Q: The target is a beta/gamma crystallin from Burkholderiaceae, possibly just one domain: MIRRALAIIALALAQQAYAKPLAIPNDDSAADKAIAITTQYQLTHDNVECLQFDTFDKGTFYVVRVREIRPKACGGAPDVSPTLFFLKIRKSYGRTLMSADGDGSRYVLPKRVTKSD

The starting antibody Fv has a heavy chain (HC) and a light chain (LC): VH: DVQLQESGPSLVKPSQTLSLTCSVTGDSITREDWSWIRKFPGNRLEYMGYVDPDGGTAYNPSLKSRISITRDTSKNQYYLDLNSVTTEDTATYYCANEKFEYWGQGTLVTVSA VL: DIVLTQSPATLSVTPGNSVSLSCRASQSIFFWRHWYQQKSHESPRLLIKYGTNLESGIPSRFSGSGSGTDFTLSINSVETEDFGMYFCQQDSSSPYTFGGGTKLEIK

This is the structural model for those sequences.
Amino acid sequence: MIRRALAIIALALAQQAYAKPLAIPNDDSAADKAIAITTQYQLTHDNVECLQFDTFDKGTFYVVRVREIRPKACGGAPDVSPTLFFLKIRKSYGRTLMSADGDGSRYVLPKRVTKSD
Amino acid sequence: DVQLQESGPSLVKPSQTLSLTCSVTGDSITREDWSWIRKFPGNRLEYMGYVDPDGGTAYNPSLKSRISITRDTSKNQYYLDLNSVTTEDTATYYCANEKFEYWGQGTLVTVSA
Amino acid sequence: DIVLTQSPATLSVTPGNSVSLSCRASQSIFFWRHWYQQKSHESPRLLIKYGTNLESGIPSRFSGSGSGTDFTLSINSVETEDFGMYFCQQDSSSPYTFGGGTKLEIK
Repeated sequence: MIRRALAIIALALAQQAYAKPLAIPNDDSAADKAIAITTQYQLTHDNVECLQFDTFDKGTFYVVRVREIRPKACGGAPDVSPTLFFLKIRKSYGRTLMSADGDGSRYVLPKRVTKSD
Repeated sequence: DVQLQESGPSLVKPSQTLSLTCSVTGDSITREDWSWIRKFPGNRLEYMGYVDPDGGTAYNPSLKSRISITRDTSKNQYYLDLNSVTTEDTATYYCANEKFEYWGQGTLVTVSA
Repeated sequence: DIVLTQSPATLSVTPGNSVSLSCRASQSIFFWRHWYQQKSHESPRLLIKYGTNLESGIPSRFSGSGSGTDFTLSINSVETEDFGMYFCQQDSSSPYTFGGGTKLEIK
């Protein structure tokens, strides 16, 4: 009994060990990655508290829509929540590209926003 | 310009594996996702799945693990394998790029005894 | 799966008149909504991407409008070359899905 139980557990662990782990396995991980990239590359002048990250699962990647939210402390017009950009985040290794245009049809490497804004 | 061309058998027997090749010219298949779509008699389109630049795949759950999409980047080709076919898999099969801007001409595959 | 429902199934029109083709999604698909034309014995041809963006080489008589659940393809002054099948499609989430199609035919 013990040997059969250990063999079953070992087989299950071996199957898990051969499964390729995803760097970005779920919506929350995609949002966390998007927050990290947005802050690391300073993709906006907004504080993270003034941003919303909407995740869309595309199968092997996420698209994350980064938009402003405008509670009173963040300024701007109330009830307006403009999209700033999209991030395309691969599930396998977390490779992240940034939208080059407003419709998210073309993606490029993230580029730090310059202070001249 | 990007061009896609499907190739493979036009007749497959039930219970066999349907295997198709998409040959891509004018762009590298490592730069975006590459899809298979099929059109049934009666004009219904079904998205089957894609392979991404890392070799990852996403499949329509309706195909119940019968589907496999693979690629050979040295030949700039990607492939569809559909296992255990029935007459209900009779369709015109298309390959297309990620944005569906470029489609192959389509190949009719008939599943019949 | 996100279901796309197209209406009408068939639309008969005299060339020169304008038409609108409808697509309804079972949930919001935001701007991940696209329109394709397919003529007999041809592959699908992308017309409108992201709901409103005209694909390069598509005549300006085609336009897209609507929201994330109800959206429309409009053809102003239909020409004889426009007859055929029209499909809406979503890539908001996997699996990507197509509508059942609308046949545009000469009246």

Where do they meet?

A: At the target's strand residues Phe56, Asp57, Phe61, Val63, Phe86, Lys88 and Arg90, and loops around Lys58–Thr60, Ser92 and Asp103–Ser105. Numbering is sequential along each chain, and residues without HC or LC belong to the target. All structures and binding verdicts come from computed models of the interface, not measurements. Each candidate is compared with the reference, the best design so far.

Q: What does LC S92G do?

A: It is predicted to impair binding, so the start remains the reference. In CDR-L3, LC Ser92 only grazes Phe56, Asp57 and Lys58, yet the candidate has no reliable pose. Glycine may loosen the loop.

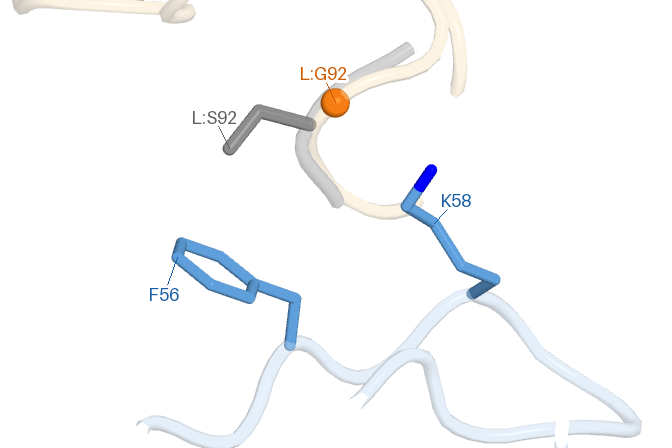
LC S92G near Phe56 and Lys58, with old side chains gray, new ones orange and target residues blue. In every panel, a dashed line is a polar contact in that particular model; the description keeps to bonds found in a majority of the models.

Q: And HC G56N with LC S92A?

A: The predicted effect is positive, making this the reference. In CDR-H2, HC Asn56 lies against Thr60, which glycine hardly reached, and hydrogen-bonds to target Ser92. LC Ala92 gains a backbone hydrogen bond to Lys58. Either mutation could be responsible.

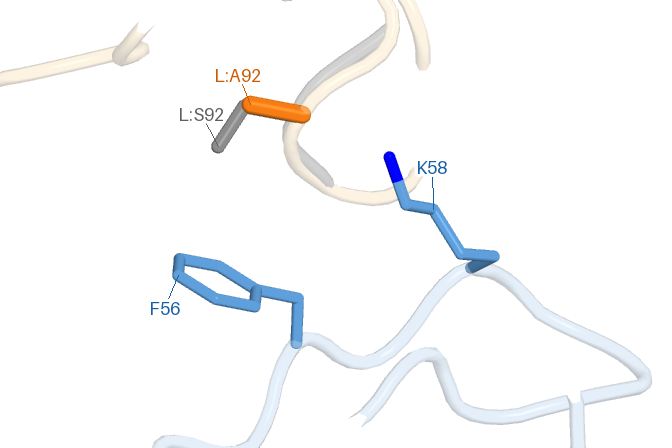
LC S92A beside Phe56 and Lys58.

Q: What about LC F31S with LC W32F?

A: This is a better predicted binder, and both CDR-L1 mutations are kept. LC Ser31 gives up phenylalanine's contacts with Phe86 and Asp103, while LC Phe32 retains tryptophan's with Phe56, Lys58, Val63 and Phe86. A smaller ring apparently suffices for this largely hydrophobic patch, though the contacts don't explain the gain.

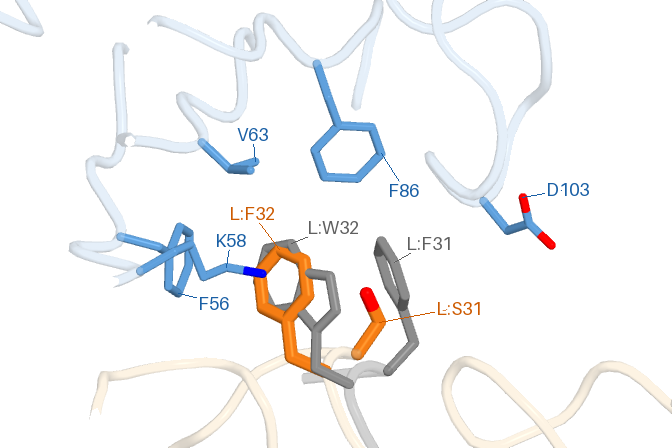
LC W32F and F31S with Phe56, Lys58, Val63, Phe86 and Asp103.

Q: How does HC D52P fare?

A: It is predicted to impair binding severely and is dropped. HC Asp52 hydrogen-bonds to Thr60 and forms a salt bridge with Arg90. Proline still touches Thr60 but can make neither bond, and the HC Glu98 salt bridge to Lys88 also disappears. Charge pairing seems important here.

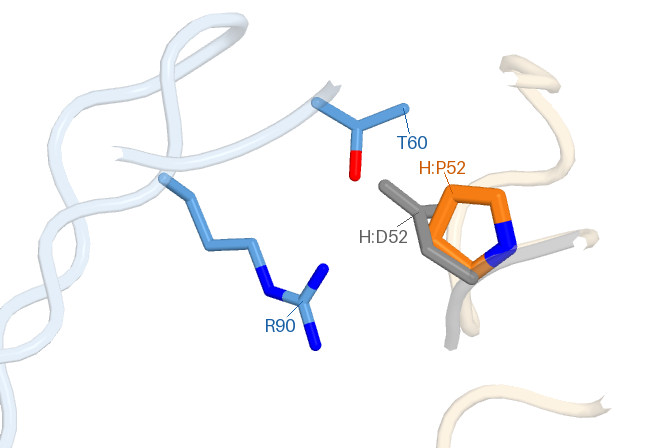
HC D52P beside Thr60 and Arg90.

Q: And LC S93K with LC Y96W?

A: The predicted effect is strongly negative, so the reference stands. LC Ser93 merely brushes Asp57, whereas LC Tyr96 rests on Lys58 and hydrogen-bonds to its backbone. No dependable pose emerges. Losing the tyrosine hydroxyl may matter, but the pair cannot be separated here.

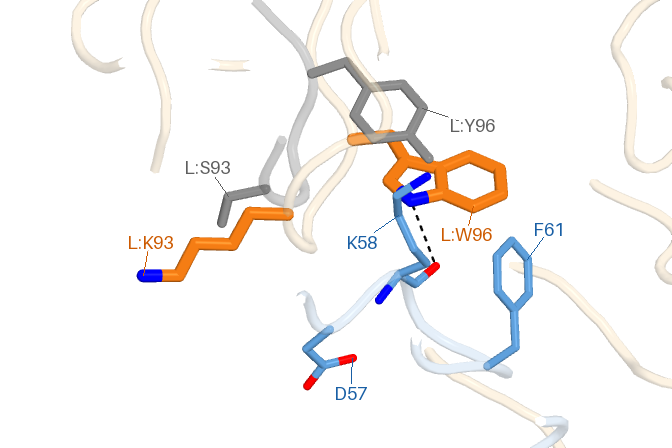
LC Y96W and S93K near Asp57, Lys58 and Phe61.

Q: What about HC Y50R with LC F30R?

A: This is a much poorer predicted binder and is discarded. HC Tyr50 hydrogen-bonds to the Lys58–Thr60 loop and touches Phe61; LC Phe30 contacts Phe56, Arg65 and Phe86. The candidate's placement is uncertain. Arginines may suit this already basic surface badly.

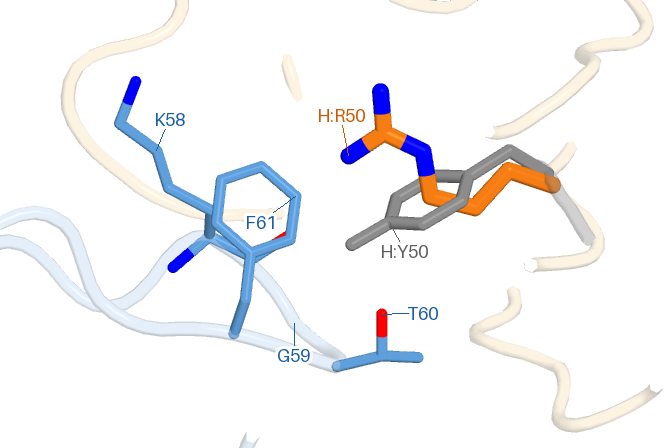
HC Y50R, overlaid on the earlier pose, near Lys58, Gly59, Thr60 and Phe61.

Q: How do LC I29L and LC F30S fare?

A: They are predicted to improve binding and enter the reference. LC Leu29 brushes Phe56, where isoleucine had no steady contact. LC Ser30 keeps Phe56 but leaves Arg65 and Phe86. Meanwhile LC Ser31 gains a hydrogen bond to the Asp103 backbone, and LC Ala92 settles against Phe56. Less bulk may let both loops sit better.

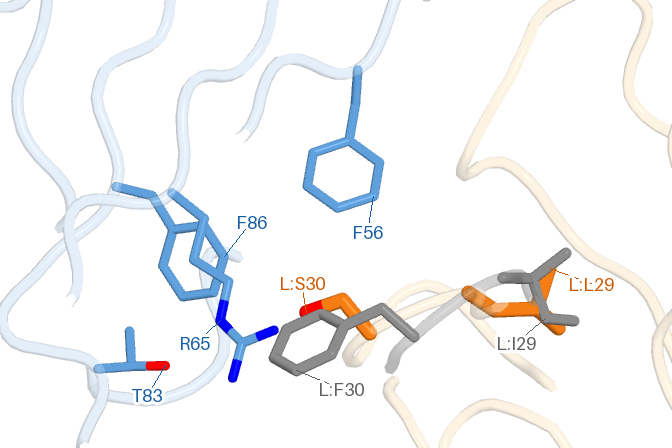
LC F30S and I29L with Phe56, Arg65, Thr83 and Phe86.

Q: And HC D52W with LC S31R?

A: The predicted effect is sharply negative; neither stays. HC Asp52 bonds with Thr60 and Arg90, and LC Ser31 with Asp103, but their large replacements yield no trustworthy pose. Like proline, tryptophan cannot form the Arg90 salt bridge, and crowding is possible at either position.

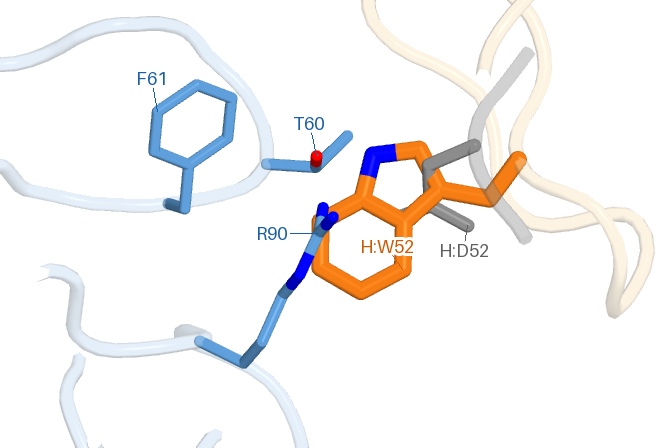
HC D52W, overlaid on the earlier pose, near Thr60, Phe61 and Arg90.

Q: What does LC S93K do alone?

A: It gives a better predicted binder, which becomes the reference. Serine only skimmed Asp57; lysine lies against Phe56, probably using its hydrocarbon stem, with no salt bridge seen. This casts suspicion on LC Y96W in the earlier pair, although the background has changed.

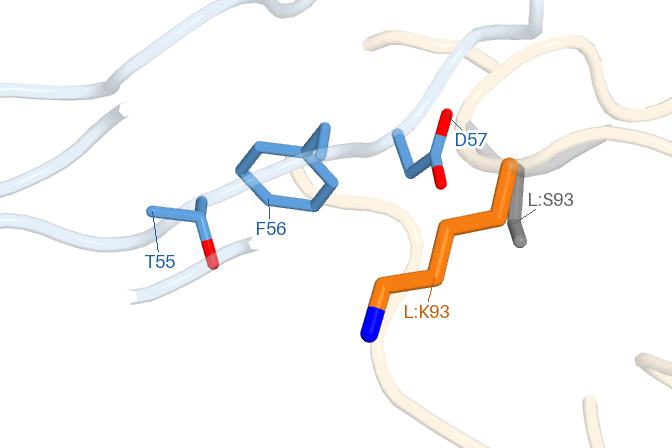
LC S93K beside Thr55, Phe56 and Asp57.

Q: What about HC D54S with LC S30N?

A: They are predicted to impair binding greatly and are left behind. HC Ser54 loses aspartate's faint contact with target Ser92 and Tyr93. LC Asn30 adds Arg65 to its Phe56 contact, but LC Ser31 stops packing against Asp103, and LC Lys93 against Phe56. These shifts hardly explain so large a drop.

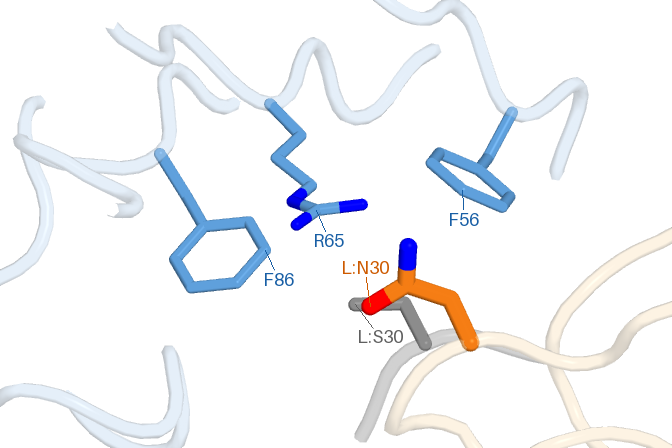
LC S30N near Phe56, Arg65 and Phe86.

Q: And HC N56T with LC S94Y?

A: The candidate is a poorer predicted binder, so the reference holds. HC Thr56 touches Thr60 as asparagine did. LC Tyr94 keeps serine's Lys58 contact and backbone bond to Asp57, and adds Gly59. Despite new bonds to Arg65 and Lys58 elsewhere, LC Ser31 loses Asp103 and LC Lys93 loses Phe56, perhaps a costlier trade.

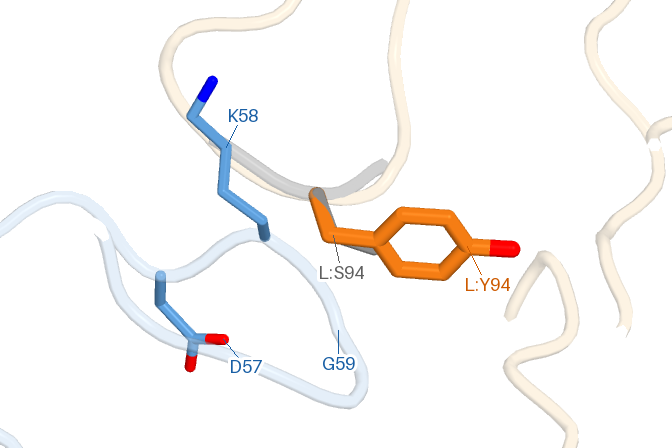
LC S94Y with Asp57, Lys58 and Gly59.

Q: How do HC A58G and LC N53D fare?

A: The predicted effect is heavily negative, and both are dropped. HC Ala58 rests on Gly59, and LC Asn53, in CDR-L2, hydrogen-bonds to Asp103. The candidate has no convincing pose. Glycine removes a methyl group, and aspartate could repel Asp103.

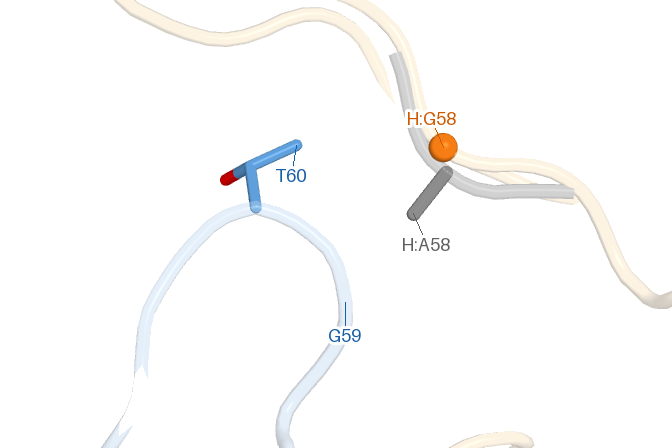
HC A58G, overlaid on the earlier pose, beside Gly59 and Thr60.

Q: What about HC K99S with LC D91S?

A: The pair is predicted to impair binding and is not kept. In CDR-H3, serine loses the HC Lys99 hydrogen bond to the Ser105 backbone, probably lacking the reach. LC Ser91 preserves aspartate's backbone bond to Lys58 but removes a nearby negative charge, and LC Tyr96 loses its own Lys58 bond.

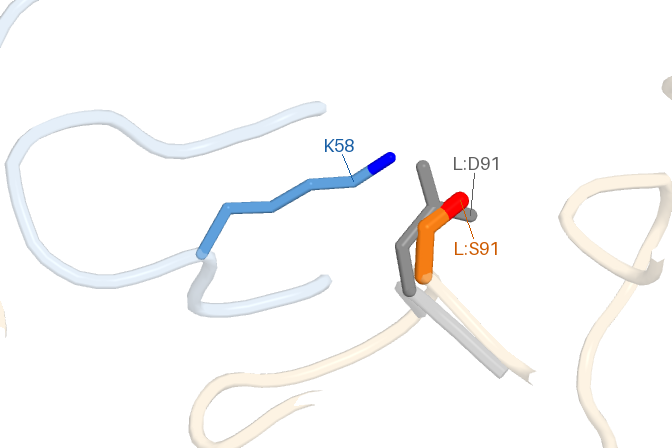
LC D91S beside Lys58.

Q: And LC A92V with LC K93S?

A: This is a far poorer predicted binder, leaving the reference unchanged. LC Val92 still touches Phe56, but LC Ser93 abandons it and only brushes Asp57. LC Ser31 also loses Asp103. The reversion undoes an earlier gain, and branched valine may add strain.

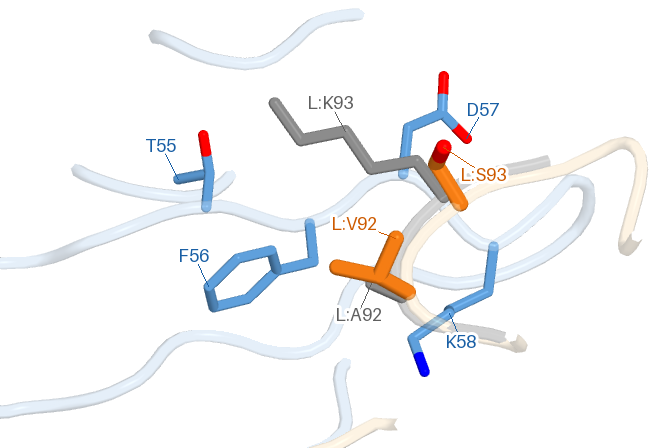
LC A92V and K93S with Thr55, Phe56, Asp57 and Lys58.

Q: How do LC Y50Q and LC K93W fare?

A: Their predicted effect is negative, so neither is adopted. LC Gln50 keeps tyrosine's contact with Asp103 but loses Ser105, suggesting that the ring covers this loop better. LC Trp93 touches Asp57 as well as Phe56, without a net benefit for the pair.

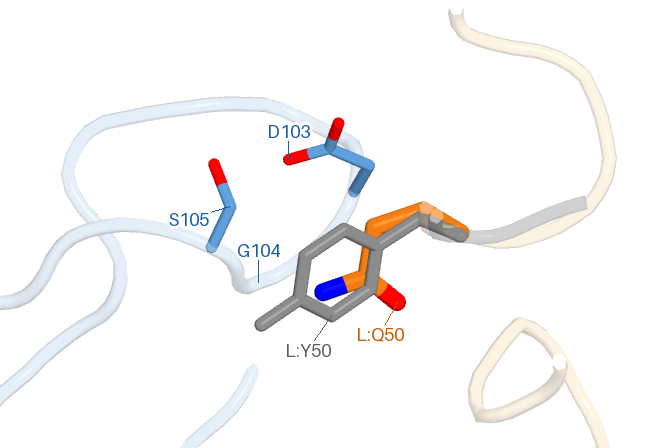
LC Y50Q near Asp103, Gly104 and Ser105.

Q: What about HC T57Y with LC N53Y?

A: They are predicted to impair binding markedly and are set aside. HC Tyr57, like threonine, scarcely touches Thr60. LC Tyr53 trades asparagine's hydrogen bond to Asp103 for simple packing, and LC Lys93 leaves Phe56. Asp103 seems to prefer a compact hydrogen-bond donor, though neither mutation is isolated.

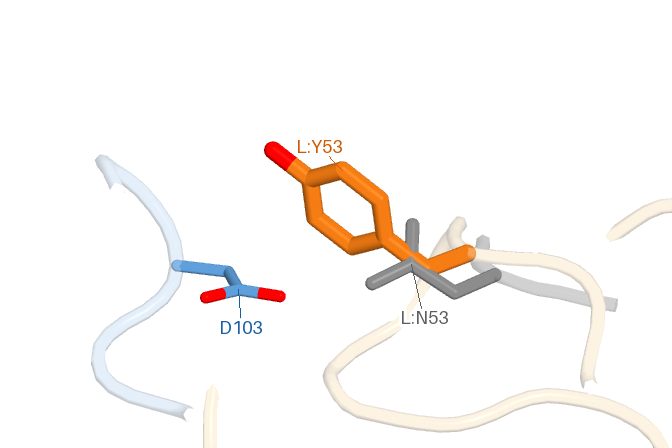
LC N53Y beside Asp103.

Q: And LC S94Y with LC Y96R?

A: This is a much poorer predicted binder and is dropped. LC Tyr94 again adds Gly59, but LC Arg96 loses tyrosine's packing and hydrogen bond at Lys58, possibly through charge repulsion. LC Ser31 also loses Asp103. The other LC S94Y candidate falls less, which hints at the arginine.

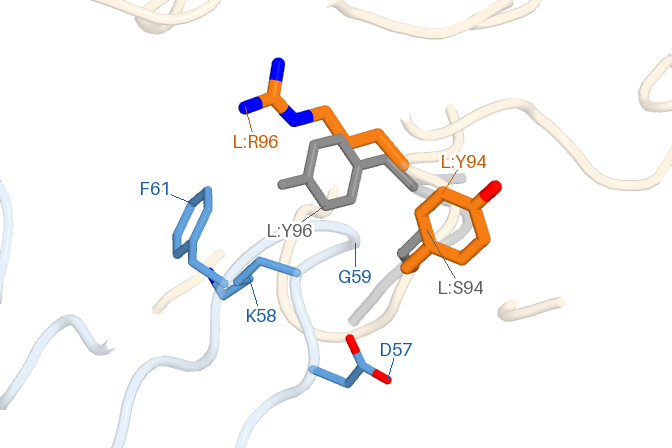
LC S94Y and Y96R with Asp57, Lys58, Gly59 and Phe61.

Q: Which design is best overall?

A: The one carrying HC G56N and LC I29L, F30S, F31S, W32F, S92A and S93K. It is a far better predicted binder than the start, with a confidently modelled interface: VH: DVQLQESGPSLVKPSQTLSLTCSVTGDSITREDWSWIRKFPGNRLEYMGYVDPDGNTAYNPSLKSRISITRDTSKNQYYLDLNSVTTEDTATYYCANEKFEYWGQGTLVTVSA VL: DIVLTQSPATLSVTPGNSVSLSCRASQSLSSFRHWYQQKSHESPRLLIKYGTNLESGIPSRFSGSGSGTDFTLSINSVETEDFGMYFCQQDAKSPYTFGGGTKLEIK

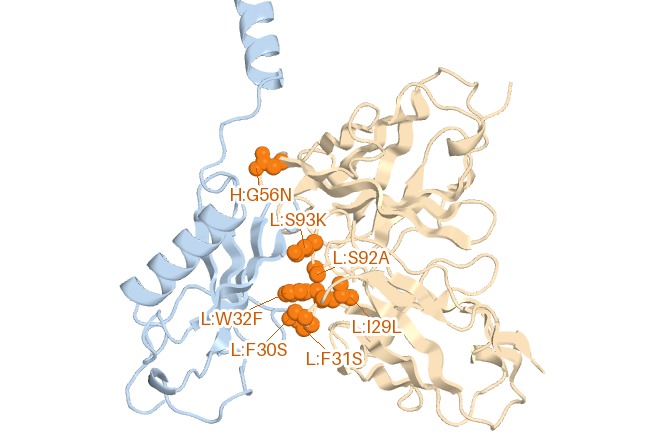
The final complex, with the target pale blue, the binder pale orange and changed side chains as orange spheres.

Q: What does this target want from a binder?

A: The predictions favor holding the Lys58–Thr60 loop with tyrosines at HC 50 and LC 96, supported by HC Asn56, HC Ala58 and backbone bonds from LC Asp91 and LC Ser94. They favor acids opposite basic residues: HC Asp52 for Arg90 and HC Glu98 for Lys88. The patch around Phe56 suits LC Phe32, flanked by small LC Ser30 and LC Ala92 and the long stem of LC Lys93. The Asp103–Ser105 loop suits hydrogen-bond donors at LC 31, LC 53 and HC 99, with a ring at LC 50.

They disfavor glycine at LC 92 and removing the acid at HC 52. Less certainly, since these mutations come in pairs, they disfavor replacing the loop-holding tyrosines, putting an acid opposite Asp103, and adding bulk at LC 30, 31, 92 or 94.